A glutamate, with an aspartate directly before it, stands out among the leucines, methionines and aromatic rings on one helical surface of a Shewanella protein annotated as a bacterial type II secretion system chaperone (Type_III_yscG). This protein was the target for a series of nanobody variants.

Target sequence: MKIETKKLLAELAMIAIGQHQYSQAESIAASLSSDSQFTEIVASIRSLSLMNRGQYQAALDLLEPLALEHQDLICFTVLCADELGLATKLDFWLAKAAQSSSQSLQAFATSYQAP

Starting nanobody sequence: EVQLVESGGGVVQPGGSLRLSCAASGFIISSRAMYWYRQAAGIERELIASIRRSGRAGYVDSVKGRFTISRDNSENTMYLQMNSLRAEDTGLYYCAKAEFIVMIGGGVYDKIDYWGQGTLVTVSS

Structure prediction before any mutation:
């Protein structure tokens, strides 16, 4: 499967989550999970699916081994820690977002602190 | 079927207080982030307060220190205690429920999937 087709599938998985089609999103994530170039996107799909079903601890468990190496996952860790009431983890991951090299992740951290 | 029903609005003088209620059905109110929005005439709805599943509250600067969001899980109801009311607080107040959606490029944002019908608050002398 060509890389552009895999990128399209990842976008379709995100749309499926927004439509509450969680089994379809997981089928796509599973098809992409053998490609290490998609590790970050697969984690994003799976964590977002879990979060939208209220399974924040499961999402955080999936995310934390990956988030230091995959900084775009940090936004999910922040939200999960906040929803779980884990103040120390929330502070840790917000600091990582604010100190990251990514301007978009820094912007997330700034806007997240507003309600 | 998800439903959100606001109540407690009314007419009050500046400096007064009101307590708004949002009765939820079709889901457990503590299982989701919940929000209060308000809409003044001719203006888009604005977020004013949030409460996370954990109970952590957030407020916009214009209401911070005057408004308190809370919930009673046994009544499946969210509240907004509004103190020191001002004329600019006049508007239609909505409670809202969200799902999370991904934003490509490193952010996650809420998308409101259900709204109440609103309760009117008028602050006038």
């Amino acid at each position: 499967m060509k890389i552009e087709t895999k990128k399209l599938l990842a976008e379709l998985a995100m749309i499926a989550i927004g439509q509450h089609q969680y089994s379809q999103a997981e089928s796509i994530a599973a098809s992409l999970s053998s490609d290490s170039q998609f590790t970050e996107i697969v984690a994003s799909i799976r964590s977002l699916s879990l979060m939208n079903r209220g399974q924040y601890q499961a999402a955080l468990d999936l995310l934390e081994p990956l988030a230091l190496e995959h900084q775009d996952l940090i936004c999910f860790t922040v939200l999960c820690a906040d929803e779980l009431g884990l103040a120390t983890k929330l502070d840790f991951w917000l600091a990582k977002a604010a100190q990251s090299s990514s301007q978009s992740l820094q912007a997330f951290a700034t806007s997240y602190q507003a309600p | 079927e998800v439903q959100l029903v606001e109540s407690g609005g009314g007419v009050v003088q500046p400096g007064g207080s009101l307590r708004l209620s949002c009765a939820a059905s079709g889901f457990i109110i503590s299982s989701r982030a919940m929000y209060w929005y308000r809409q003044a005439a001719g203006i888009e709805r604005e977020l004013i307060a949030s409460i996370r599943r954990s109970g952590r509250a957030g407020y916009v600067d214009s209401v911070k220190g005057r408004f308190t969001i809370s919930r009673d899980n046994s009544e499946n109801t969210m509240y907004l205690q509004m103190n020191s009311l001002r004329a600019e607080d006049t508007g239609l107040y909505y409670c809202a429920k969200a799902e999370f959606i991904v934003m490509i490029g490193g952010g996650v944002y809420d998308k409101i999937d259900y709204w109440g019908q609103g309760t009117l608050v008028t602050v006038s002398s």

Every structure was predicted, and every outcome was inferred from those predictions without any measurement. Residues are numbered sequentially along each chain, not by an antibody scheme. In each round a script mutated the current lead, initially the starting nanobody, and only a variant that ranked better replaced it.

The first round made R53Y in the binder's CDR2 loop. The starting nanobody could not be placed reliably on the target, so the arginine had no assignable partners. The variant ranked worse. With a neutral aromatic ring in place of the positive charge it remained unplaced, leaving no contacts to explain the decline.

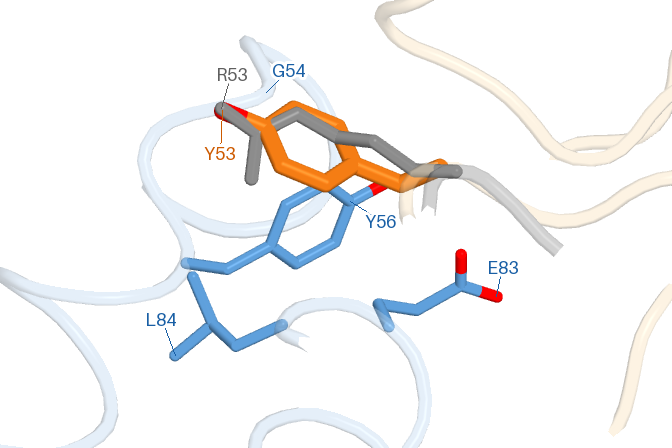
R53Y near target G54, Y56, E83 and L84, with the old side chain gray, the new one orange and target residues blue. These views use one predicted model apiece and draw its polar contacts as dashes; a bond that most other predictions lack is treated as absent in the text.

Round two introduced F100R in CDR3, exchanging a phenylalanine with no known partners for a long, charged side chain. The result was inferior by the score. Its position on the target was still uncertain, and so was the cause.

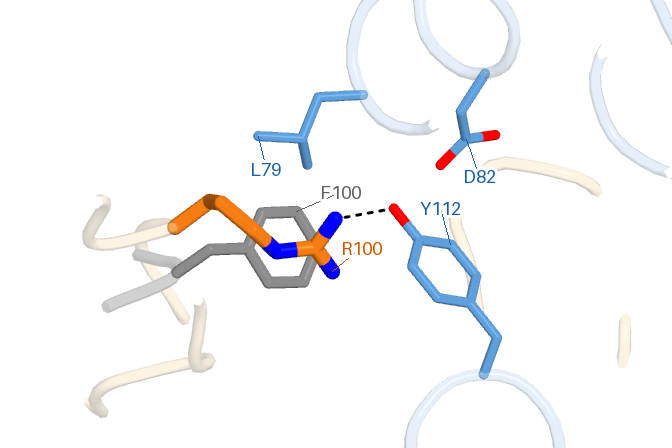
F100R with target L79, D82 and Y112, the old binder laid onto the new pose.

Round three returned to the unplaced CDR2 arginine with R53W. This mutation was predicted to diminish binding, and no dependable pose emerged. Neither aromatic replacement had helped, which hinted that arginine's charge or flexibility was useful here.

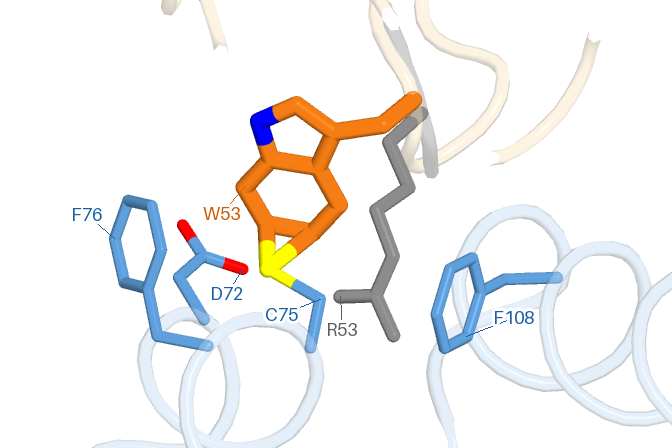
R53W with target D72, C75, F76 and F108, the old binder superposed on the new pose.

In round four, R52H in CDR2 and E99Q in CDR3 replaced two charged residues whose contacts were undefined. The pair ranked worse. The complex stayed unresolved, and the effects of the two mutations could not be separated.

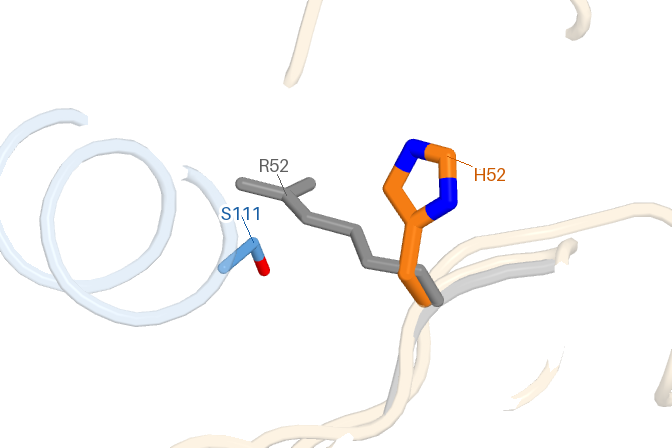
R52H beside target S111, the old binder laid onto the new pose.

Round five made R32T in CDR1, shortening another arginine without assignable partners to a small, neutral threonine. The variant ranked far better and became the current lead. The nanobody now took up a defined position, although its T32 made no lasting contact with the target. The benefit may therefore have come from removing a bulky, charged group that hindered docking or disturbed the neighbouring loops.

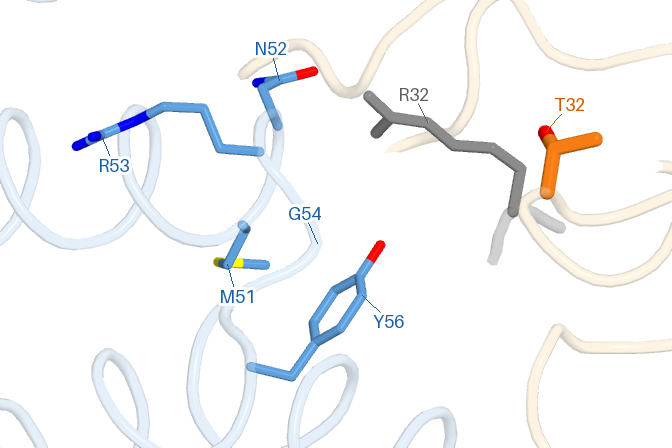
R32T with the target's M51, N52, R53, G54 and Y56.

Round six reversed a charge in CDR3 with E99R, where the glutamate had grazed target H20. By the score, the variant was far inferior. It lost the defined pose, perhaps because a longer, positive side chain fitted poorly beside the histidine or altered the shape of the loop.

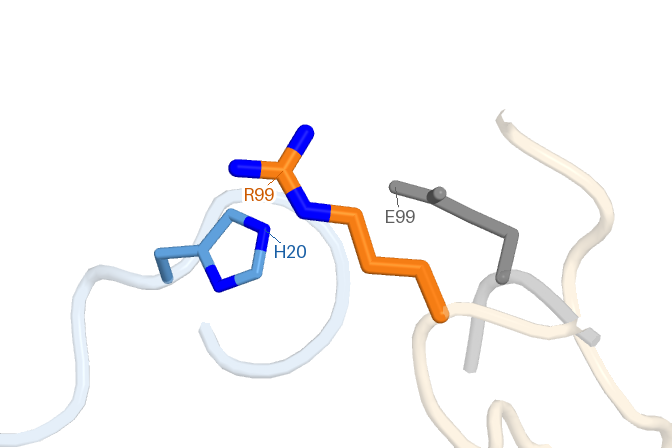
E99R beside target H20.

The binder's S50, a CDR2 residue in slight contact with target P115, was changed in round seven. S50R was predicted to diminish binding sharply, and the nanobody could no longer be placed with confidence. The base of this loop plausibly had room for serine but not for arginine.

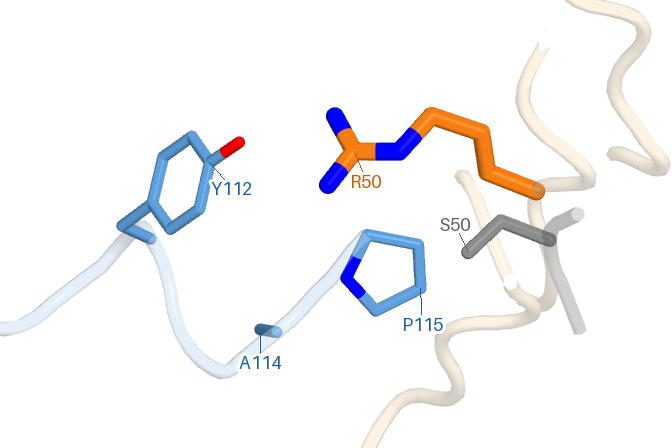
S50R with target Y112, A114 and P115.

Round eight combined F100M and K111R in CDR3. The phenylalanine had only brushed target G18 and N52, and the lysine had no consistent partner. This variant ranked better, and both mutations were carried forward. M100 nestled against target I17, G18, H20 and N52, R111 just reached target G18, and the binder's E99 gained a hydrogen bond to target H20. Flexible methionine may have followed this surface more easily than a rigid ring, but neither mutation was tested alone.

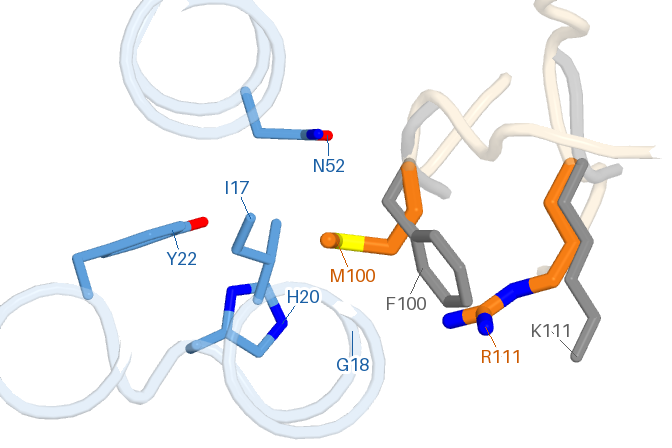
F100M and K111R with target I17, G18, H20, Y22 and N52.

In round nine, M103Y replaced a CDR3 methionine that lay against target M14 and F76. Predicted to boost binding, the variant became the current lead. The tyrosine kept both partners and added target C75. Elsewhere, binder R53 gained a hydrogen bond to target Y56, while binder M100 lost its packing against target I17. A broad aromatic ring probably covered the hydrophobic patch more fully than the slender methionine had.

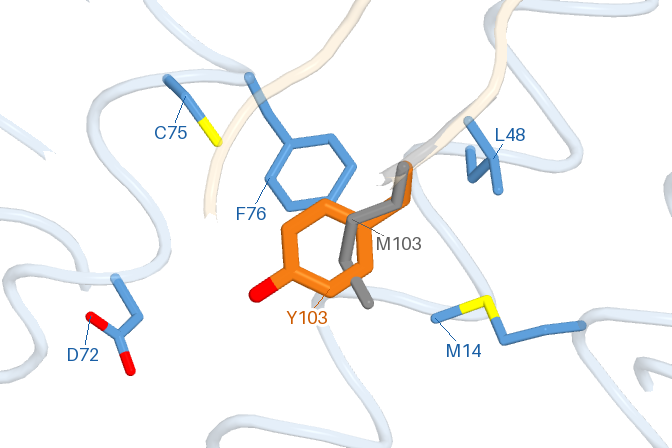
M103Y with target M14, L48, D72, C75 and F76.

Round ten paired G58N in CDR2 with I101L in CDR3. The glycine had skimmed target P115, while the isoleucine sat among target L48, M51, Y56 and L79, its backbone hydrogen-bonded to target N52. The combination was inferior by the score. L101 kept the backbone bond but lost L48 and Y56. New packing by binder N58, R56 and M100, against target P115, L90 and I17 respectively, did not compensate, nor did the separation of binder D110 from the like-charged target E83. Isoleucine's branching may have suited the hydrophobic cluster better, though G58N could share the blame.

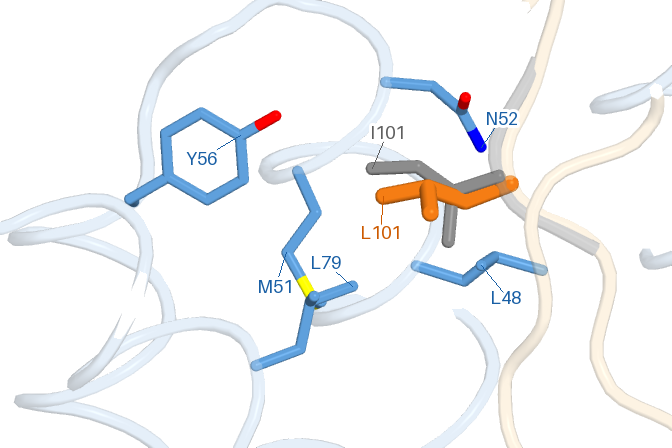
I101L with target L48, M51, N52, Y56 and L79.

Round eleven made G105T at a CDR3 glycine lightly touching target S104. The variant ranked far worse and had no reliable pose. Glycine permits backbone angles that are difficult for threonine, so the mutation may have distorted a turn in the loop.

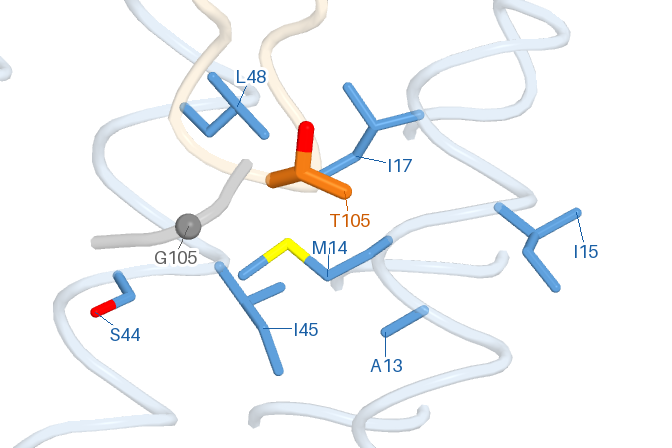
G105T with target A13, M14, I15, I17, S44, I45 and L48, the variant laid onto the earlier design's pose.

Y103L and G107A came together in round twelve. The tyrosine had covered target M14, C75 and F76, and the glycine had grazed target C75 and F108. Predicted binding was greatly diminished. L103 lost C75, and although A107 packed against target F108, the binder's Y109 ceased to do so. Losing the ring and crowding the loop with an extra methyl group were both plausible causes.

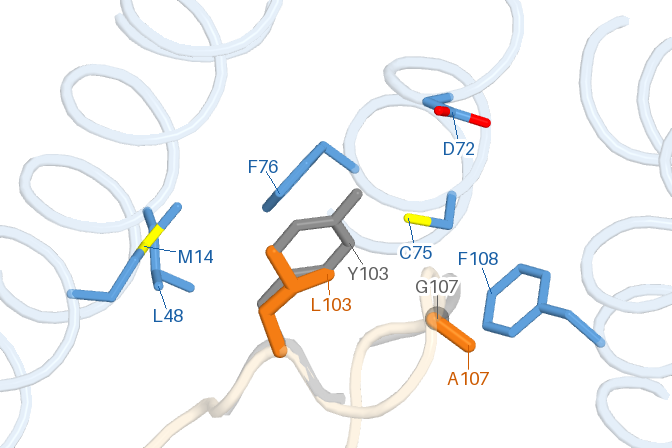
Y103L and G107A with target M14, L48, D72, C75, F76 and F108.

Round thirteen tested R53S with M100F. The arginine had packed against target Y56 and E83, hydrogen-bonding to the former and, through its backbone, to the latter. The methionine had rested on target G18, H20 and N52. This pair ranked worse. S53 formed hydrogen bonds with E83 but gave up Y56, whereas F100 kept methionine's partners and added target I17. Serine's inability to span both target residues was a likely cost, although the phenylalanine's share was unknown.

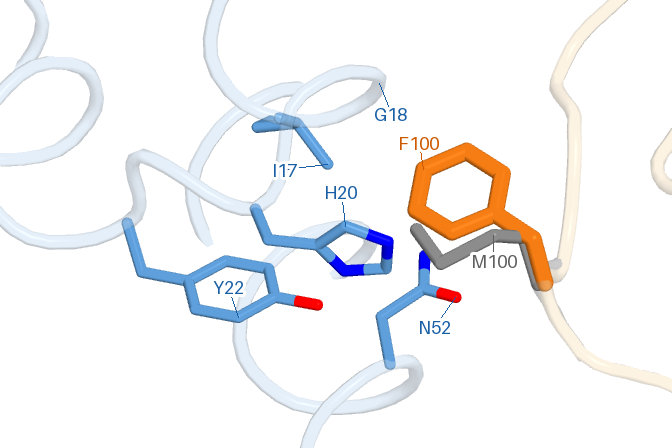
M100F with target I17, G18, H20, Y22 and N52.

In round fourteen, Y103P removed the binder's ring from target M14, C75 and F76. The variant was inferior by the score. Proline packed only against target L48, probably being too short and constrained to cover the original patch. That this drastic change cost less than the pair in round twelve suggested, without proving, that G107A had contributed there.

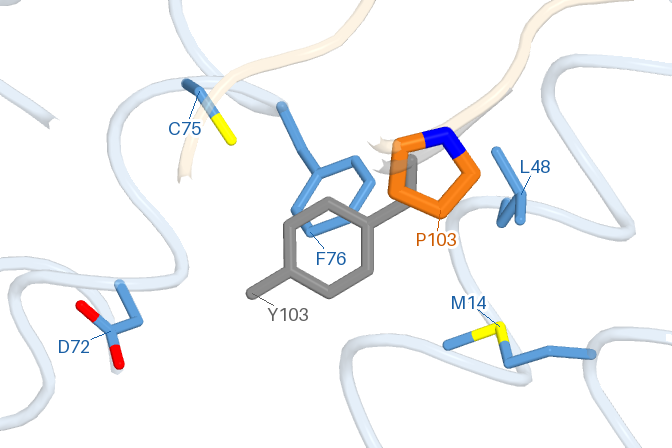
Y103P with target M14, L48, D72, C75 and F76.

Round fifteen made M100L at the methionine contacting target G18, H20 and N52. The ranking was essentially unchanged, and the current lead kept methionine. Leucine packed only against G18, but binder S50 and I101 gained packing against target P115 and N52, respectively. These gains may have offset the losses.

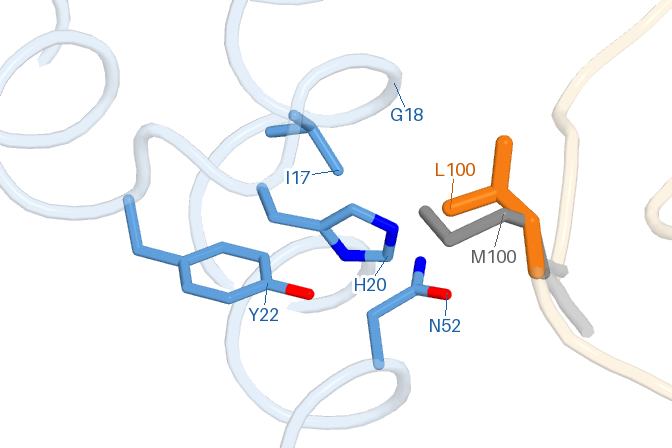
M100L with target I17, G18, H20, Y22 and N52.

Round sixteen altered CDR2 with R52Q and S54N. The arginine had lain against target D82 and E83, forming a salt bridge with D82, while the serine hydrogen-bonded to the D82 backbone and packed against E83. Together the mutations were predicted to diminish binding. Q52 scarcely reached E83, and N54 retained only the backbone bond. Binder R53 lost its packing on target Y56 and its backbone bond to E83, and binder R56 no longer packed against D82. New contacts from binder M100 to target I17, and from binder R111 to the backbone of target G18, apparently could not make up for the missing salt bridge and looser loop.

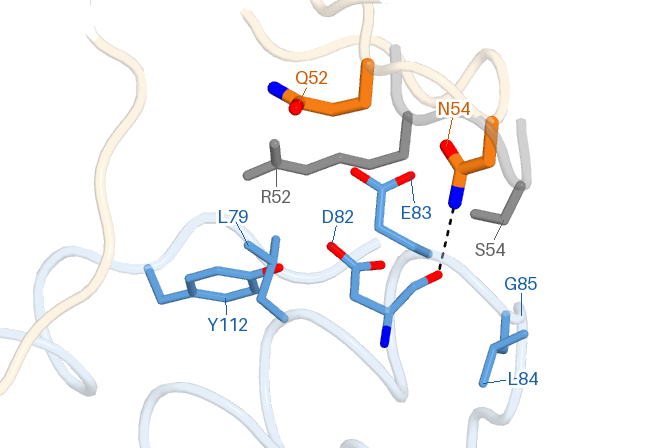
R52Q and S54N with target L79, D82, E83, L84, G85 and Y112.

In round seventeen, R53F and S54I replaced the side chains that hydrogen-bonded to target Y56 and to the backbone of target D82. The variant ranked far worse. F53 still lay against Y56 and kept its backbone bond to target E83, and I54 packed against target E83 and L84. Both side-chain hydrogen bonds were gone, however, and binder R52 and R56 lost their packing on D82. Hydrophobic bulk seemed a poor substitute for polar groups beside these acids.

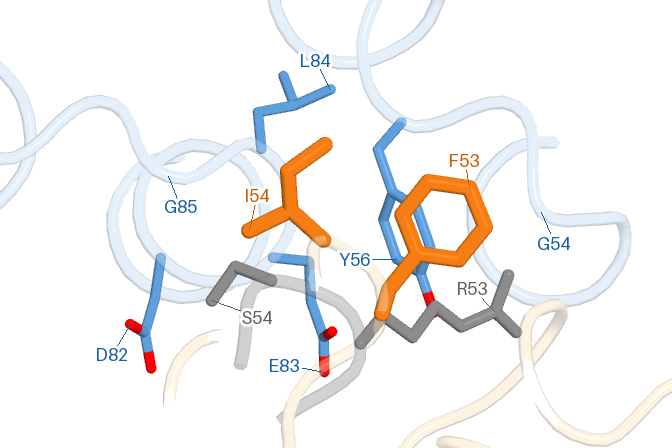
R53F and S54I with target G54, Y56, D82, E83, L84 and G85.

The best design overall was the lead from round nine, carrying R32T, F100M, M103Y and K111R. It ranked far better than the starting nanobody, and its interface was predicted with confidence.

Final nanobody sequence: EVQLVESGGGVVQPGGSLRLSCAASGFIISSTAMYWYRQAAGIERELIASIRRSGRAGYVDSVKGRFTISRDNSENTMYLQMNSLRAEDTGLYYCAKAEMIVYIGGGVYDRIDYWGQGTLVTVSS

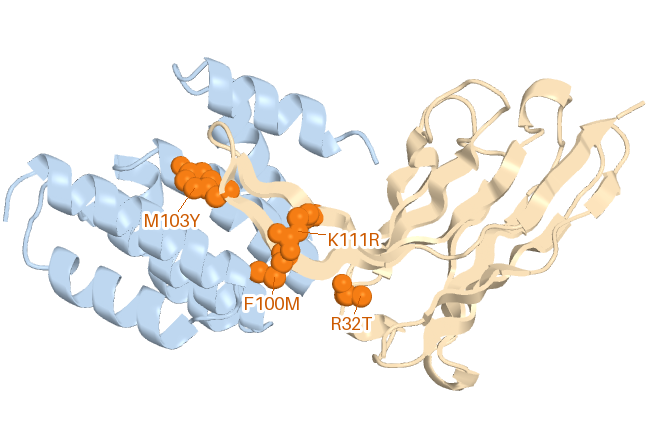
The whole final complex, with the target pale blue, the binder pale orange and the side chains that differ from the start as orange spheres.

Taken together, the predictions favored a binder with a polar, positively charged CDR2 facing target D82 and E83. Binder arginines 52 and 56 formed salt bridges with D82, arginine 53 linked target Y56 and E83, and serine 54 bonded to the target backbone. The hydrophobic surface was met by CDR3, where the favored residues were methionine or leucine at 100, isoleucine at 101 among target L48, M51, Y56 and L79, and tyrosine at 103 over target M14, C75 and F76. Binder V108 and Y109 extended this packing to target F108, and framework L47 and V60 rested against target P115, although none of these four was varied.

The predictions also favored small residues at binder positions that made little or no contact: threonine at 32, serine at 50, and glycine at 105 and perhaps 107. They argued against arginine at 32, 50 or 99, against giving up the ring at 103, and against trading the charges and hydrogen bonds of CDR2 for hydrophobic side chains.